# A minibinder against ATP synthase subunit delta

Our target was ATP synthase subunit delta from an Armatimonadota bacterium.

Target sequence: MDPQAAVRYARALLAAAQSSNSVTEAADDLEAIKVILDNRPELRKLLESPRVSRDRKRELIDKLFADRARPVTLKLLRLLVEKRREAELPLVHREFVRLKEESENKLRVHITSAVELKREELDALITKLSSQTGKTILPEVSVDASLIGGIAVRFGDSVIDGSISGALRRLRERLVIEVLKQA

Starting binder: SDDEPEDWLELMERVENILDKEDEDLEDEDIKELKRLLKEWDELLGTGKATRKERRKIYKKIKKVVDKIEARQ

Predicted starting complex, target first:
């Protein structure tokens, strides 16, 4: 299975959705489809089975999604069936969301602390992260009492642990390295 | 023509058909150009600031090379 193909499909979907001004709707469609298939594993199994004909899979997609999803999303689903890459839909979805957030100059940041952060502390961290990255920060905040350090800040593959000041310094360094690796 | 609507999903299906072939004898310039254009496209999307004109320009470049490769197969 070629994960680079799934990434290219995600890029093509984003470009198509941008051209039809339906990026938000395509993202919502993919999430709804994921929820449906997570709750109905027999449907996921049928969609992913190599023993089920392409015609049968197209009928399933039409029955389940044709009246619910935007044309660009349906076209992606049908393309994956044609190429026998239905199992890659979760990877395509994950990559689509990542690319969409990147195109909107957004950075998703997971902030875990041993105790609930004061509003002032959280605001300061967000402001510093935004200033140093030039991006809009999408914070996901959680409390984990088992956390030995005070705060863990994570985005992509980068993890920063320790004081807020130390976390911000390490985040800046990691962000530069990640961008260079993607070039 | 310049007014043809973009169909990125269709174009990428055609690209994948070309790239999925195991044809080592095609170290030709068109395959190399296609790969270069795909990298250019990837970088353009990564900026998040590509204008409609820029997206359309790279689309047409990729399509032109894809059309050329397909015509000789």
């Amino acid at each position: 299975m070629d994960p680079q193909a799934a990434v290219r499909y995600a890029r093509a979907l984003l470009a198509a959705a941008q051209s039809s001004n339906s990026v938000t709707e395509a993202a919502d469609d993919l999430e709804a489809i994921k929820v449906i298939l997570d709750n109905r594993p027999e449907l996921r199994k049928l969609l992913e089975s190599p023993r089920v004909s392409r015609d049968r899979k197209r009928e399933l997609i039409d029955k389940l999604f044709a009246d619910r999803a935007r044309p660009v999303t349906l076209k992606l689903l049908r393309l994956l069936v044609e190429k026998r890459r239905e199992a890659e839909l979760p990877l395509v979805h994950r990559e689509f969301v990542r690319l969409k957030e990147e195109s909107e100059n957004k950075l998703r940041v997971h902030i875990t602390s041993a105790v609930e952060l004061k509003r002032e502390e959280l605001d300061a961290l967000i402001t510093k992260l935004s200033s140093q990255t030039g991006k809009t920060i999408l914070p996901e905040v959680s409390v984990d009492a088992s956390l030995i350090g005070g705060i863990a800040v994570r985005f992509g593959d980068s993890v920063i642990d320790g004081s807020i000041s130390g976390a911000l310094r390490r985040l800046r360094e990691r962000l530069v390295i990640e961008v260079l690796k993607q070039a | 023509s310049d007014d043809e609507p973009e169909d990125w999903l269709e174009l990428m299906e055609r690209v994948e058909n070309i790239l999925d072939k195991e044809d080592e004898d095609l170290e030709d310039e068109d395959i190399k150009e296609l790969k270069r254009l795909l990298k250019e496209w990837d970088e353009l999307l990564g900026t998040g600031k590509a204008t409609r004109k820029e997206r359309r320009k790279i689309y047409k470049k990729i399509k032109k090379v894809v059309d050329k490769i397909e015509a000789r197969q």

Every structure and binding outcome here was predicted by computation, and none was measured.

## Around the binder's second helix

We began with G to Y at position 46, in the binder's second helix, where the glycine only grazed the target's E102. Built from the starting design, this variant was predicted to be the weaker binder. The tyrosine did rest against E102, but the binder's E16 lost its packing on the target's Y9. Perhaps the bulky ring shifted the fit, though the contacts left the cause unclear.

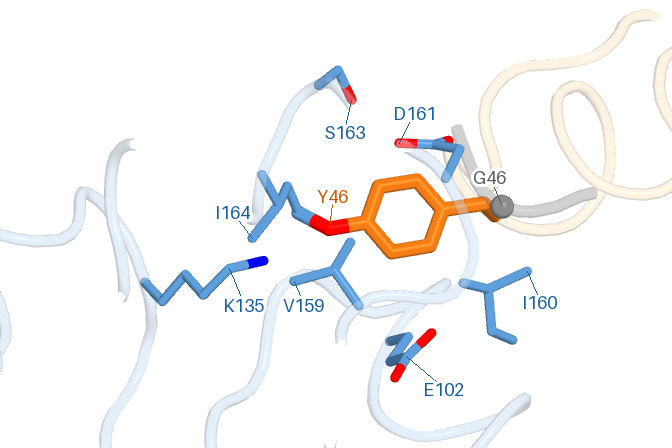
G to Y at position 46 near the target's E102, with the old side chain gray, the new one orange and target residues blue. Throughout, dashed lines are the polar contacts of just the one model drawn; a bond that most other predictions lack is treated as absent in the text.

Next came E to P at position 16, in the neighbouring first helix. The glutamate lay against the target's A5 and Y9 and formed a salt bridge with its R8, though it also sat near the like-charged D2. Per the model, the substitution probably impaired recognition. Proline merely leaned on R8, and the binder's N17 lost its hydrogen bond to the target's K83. Proline also lacks a backbone hydrogen to donate, so it may have strained the helix.

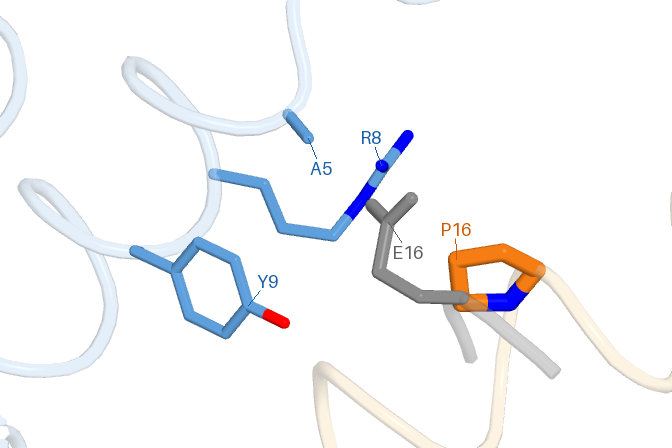
E to P at position 16, with the target's A5, R8 and Y9.

Then we had G to S at position 48, in the loop after the second helix, where glycine brushed the target's E102 and S103. Binding was expected to be on par with the best design so far, so we kept the starting sequence. Serine settled against the target's N105. This edge apparently had room for a small side chain but offered little in return.

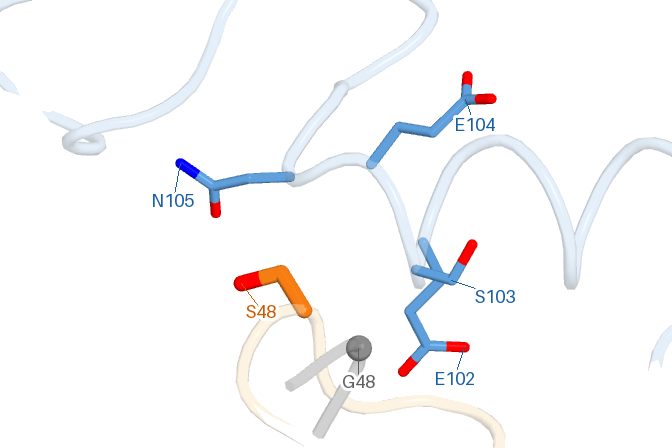
G to S at position 48, beside the target's E102, S103 and N105.

The following step paired D to N at position 42 with G to L at position 48. The aspartate had a salt bridge to the target's R11, while the glycine had just those faint loop contacts. In the prediction, the pair seemed to hurt binding. Asparagine held R11 by a neutral hydrogen bond, and leucine lay against the target's S103. Lost charge or a less flexible loop could have been responsible; we could not separate them.

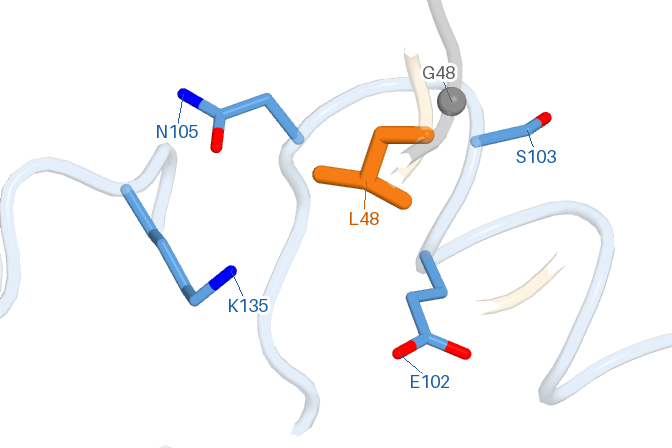
G to L at position 48, near the target's E102, S103 and N105.

Now take W to L at position 41, where the tryptophan covered the target's R11 and A12. The model had this variant as probably looser than the best design so far. Leucine made no lasting contact with the target. An arginine offers both a greasy stem and a flat, charged tip to an aromatic ring, and leucine was probably too short and the wrong shape to use them.

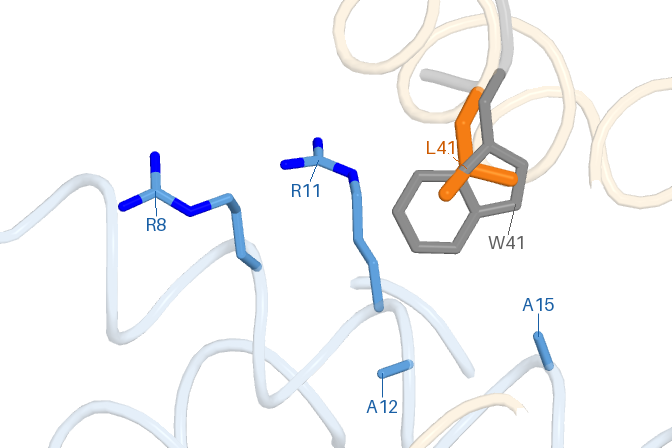
W to L at position 41, facing the target's R8, R11, A12 and A15.

## The first helix and the loop before it

Still working from the starting design, we tried L to F at position 9 with E to F at position 13. The leucine nestled among the target's A12, L13, K75 and L76. The glutamate lay on the target's L79, close to the like-charged E82. The double variant came out as the weaker binder in the model. Yet F9 also reached the target's A16 and V72, and F13 spread over L79, E82 and K83. Touching more did not mean fitting better, and one or both rings may have been too bulky.

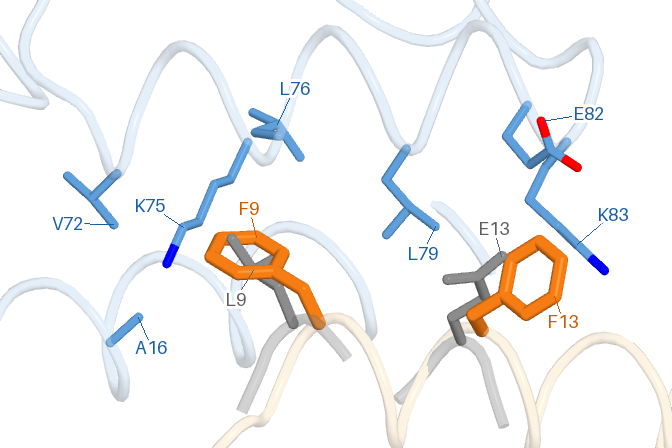
L to F at position 9 and E to F at position 13, with target residues including V72, K75, L76, L79 and K83.

The next step combined D to E at position 20 with D to T at position 42. These aspartates formed salt bridges with the target's R85 and R11, respectively. Per the model, recognition was probably left intact, and neither substitution was carried forward. The longer E20 reached both K83 and R85, while T42 hydrogen-bonded to R11. A gain may have offset a loss, or the charge at position 42 may simply have been dispensable.

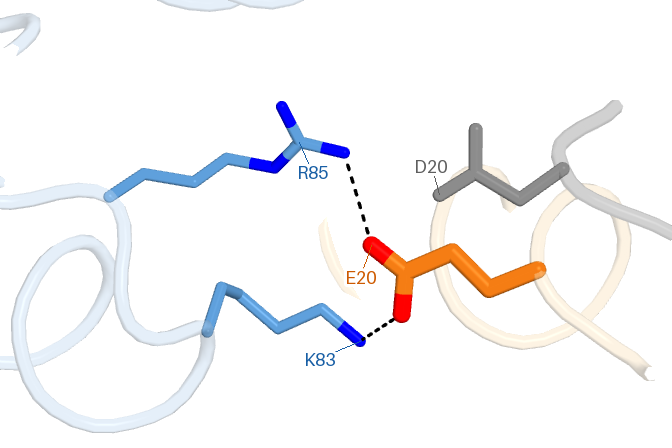
D to E at position 20, with the target's K83 and R85.

Consider D to E at position 7, in the loop leading into the first helix, where aspartate paired with the target's K75. This variant was expected to bind more weakly than the best design so far. Glutamate found no stable partner, and the binder's E6 lost its hydrogen bond to the target's S19. The charge was unchanged, so the extra length probably upset the loop's geometry.

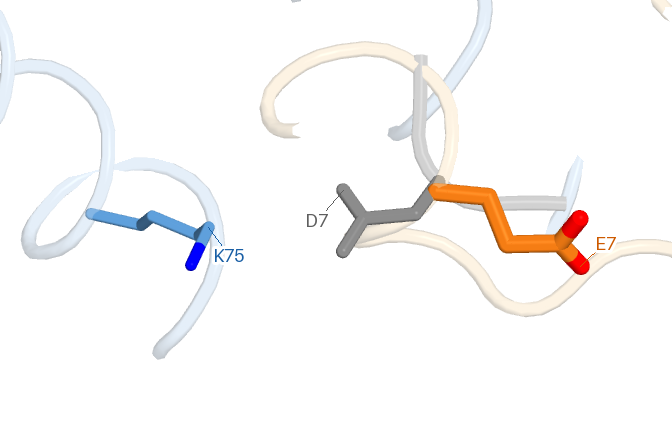
D to E at position 7, near the target's K75.

We then tried E to K at position 6 with L to V at position 9. The glutamate supplied that hydrogen bond to S19, and the leucine filled the patch between the target's A12 and L76. Computationally, this seemed to hurt binding badly. K6 only skimmed the target's K75, V9 kept K75 alone of the leucine's partners, and the binder's D7 lost its salt bridge. An underfilled patch and a positive charge near a lysine were both plausible causes.

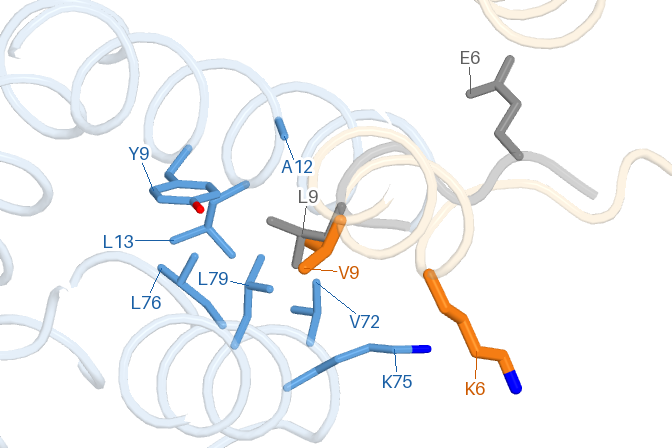
E to K at position 6 and L to V at position 9, with target residues including A12, L13, K75 and L76.

Next was E to L at position 13, replacing the glutamate that lay on the target's L79 near E82. Predicted binding was practically indistinguishable from the best design so far, which stayed in place. Leucine rested on L79 and K83. Removing the like charge and offering a greasy surface was apparently not enough.

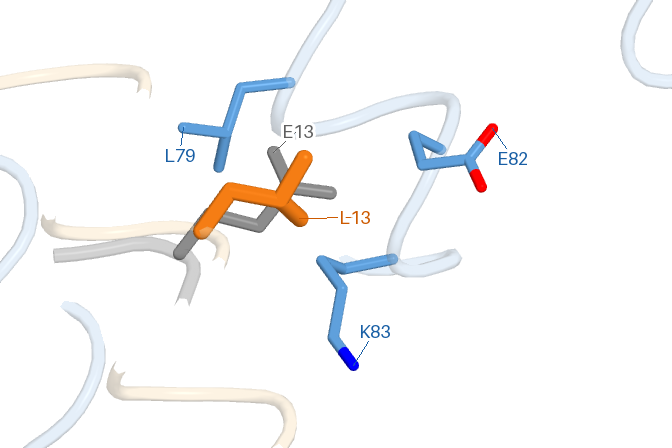
E to L at position 13, with the target's L79, E82 and K83.

Another pair followed: L to N at position 9 and M to F at position 12. The leucine occupied its hydrophobic patch, and the methionine leaned on the target's A12. This variant was predicted to be by far the weaker binder. The model could not place it reliably, so we had no contacts to read. A polar amide in a greasy site, or a rigid ring crowding A12, could have disrupted the fit.

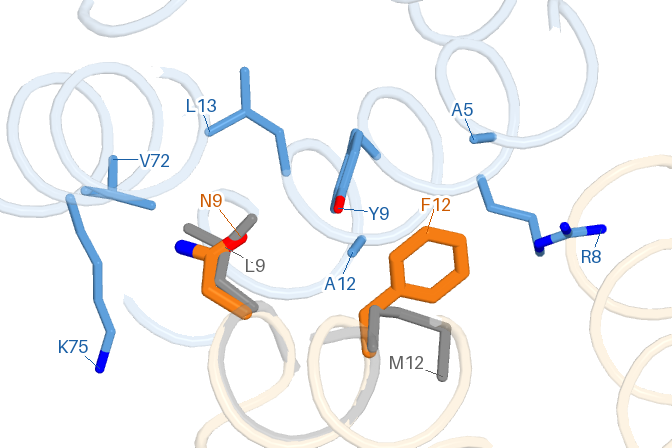
L to N at position 9 and M to F at position 12, laid onto the earlier design's pose near the target's Y9, A12, L13 and K75.

We returned to the glutamate beside the target's L79 and E82 with E to M at position 13. Per the model, this probably left recognition unchanged, and it was not kept. Methionine lay on L79 and K83 just as leucine had, again suggesting that hydrophobic contact alone earned little here.

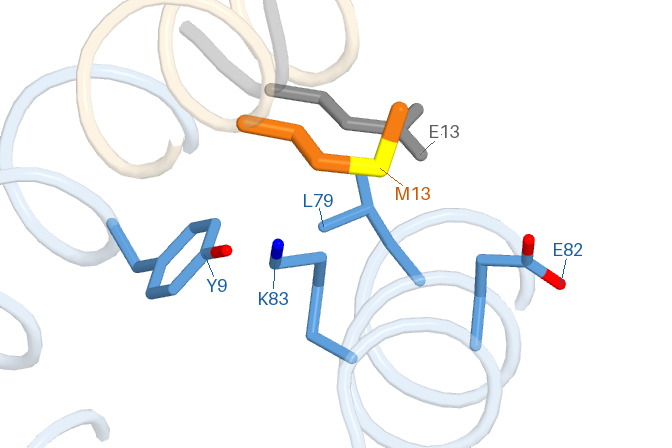
E to M at position 13, with the target's Y9, L79, E82 and K83.

## The polar stretch of the first helix

Now look at L to Q at position 19, where leucine hardly reached the target's R8. This variant was expected to bind more strongly, and it became the best design so far. Glutamine hydrogen-bonded to R8, plausibly a better partner for an arginine than leucine was. The interface also resettled, with the binder's G48 backbone bonding to the target's Q18, so the benefit may have been partly indirect.

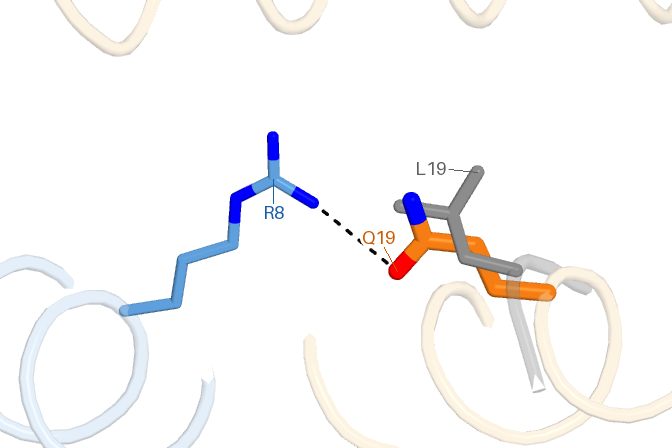
L to Q at position 19, with the target's R8.

On that design we tried E to K at position 13 with E to N at position 16. By then, E13 lay on the target's L79 and K83, still near E82. The binder's E16 hydrogen-bonded to the target's Y9, leaned on K83 and formed a salt bridge with R85. The pair seemed to help predicted binding, and both were carried forward.

K13 kept the packing and formed a salt bridge with E82, turning likely repulsion into attraction. N16 hydrogen-bonded to the target's R8, Y9 and A5 backbone. The binder's D20 took over R85, while its Q19 let go of R8. Both substitutions made chemical sense, but neither could claim the credit alone.

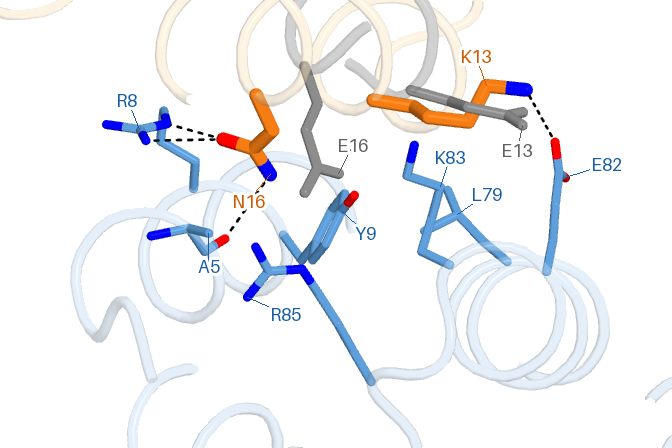
E to K at position 13 and E to N at position 16, with the target's A5, R8, Y9, L79, E82, K83 and R85.

## The tryptophans

From there we tried W to F at position 41, whose tryptophan now covered the target's R11, A12 and A15. The model had this as probably tighter, making it the best design so far. Phenylalanine lay against the target's R8 and R11, the binder's L38 joined it on R8, and D20 added a salt bridge to the target's K83. Recall that leucine fared worse here, albeit in the starting design. The site seemed to favor an aromatic ring, with the smaller one perhaps letting the helices seat more closely.

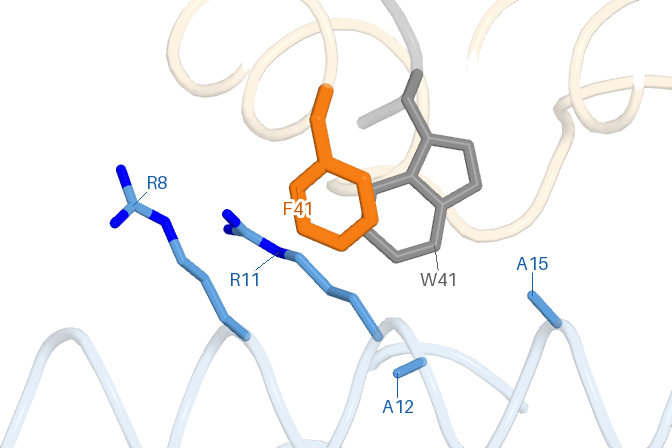
W to F at position 41, with the target's R8, R11, A12 and A15.

Then came W to L at position 8, where tryptophan spanned the target's A12, A15 and A16. Built from the best design so far, this variant was predicted to bind far more weakly. No trustworthy binding arrangement emerged. Alanines leave a shallow, open surface, and it probably took a broad ring to cover it.

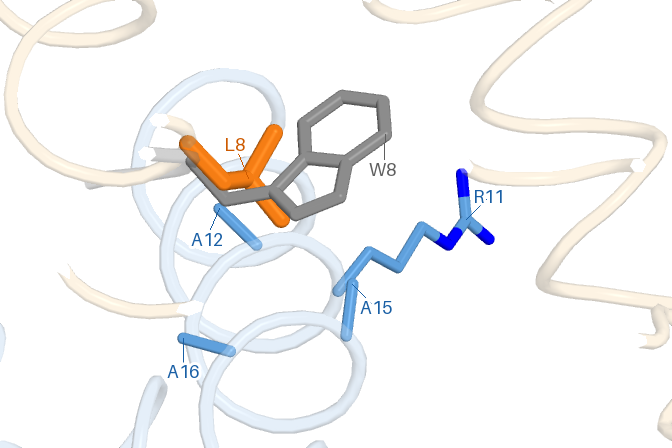
W to L at position 8, laid onto the earlier design's pose beside the target's R11, A12, A15 and A16.

## The whole interface

The overall best design carried E to K at position 13, E to N at position 16, L to Q at position 19 and W to F at position 41. Its interface was modelled with confidence, and it was predicted to bind far better than the start.

Final binder: SDDEPEDWLELMKRVNNIQDKEDEDLEDEDIKELKRLLKEFDELLGTGKATRKERRKIYKKIKKVVDKIEARQ

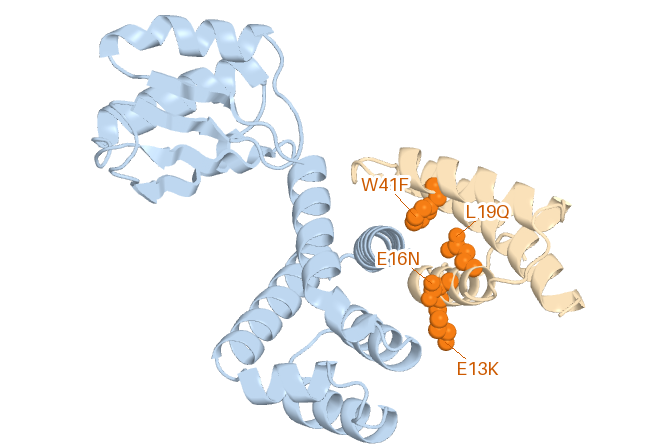
The whole final complex, with the target pale blue, the binder pale orange and side chains that differ from the start as orange spheres.

So what did this target want? The predictions favored a hydrophobic center, with the binder's W8 over the target's A12, A15 and A16, and its L9 against the target's L13, L76 and L79. Every variant replacing leucine at position 9 fared worse, though each carried a second substitution. At binder position 41, they favored an aromatic ring, preferably phenylalanine, against the target's R8 and R11.

Around that center, they favored matched polar groups. The binder's D7 paired with the target's K75, and its D20 with K83 and R85. Lysine at position 13, facing the target's E82, was favored together with asparagine at position 16, beside the target's Y9. Glutamine was preferred to leucine at position 19, although its bond to R8 did not persist.

They argued against leucine in place of either tryptophan, proline at position 16, a longer acid at position 7 and a bulky ring at position 46.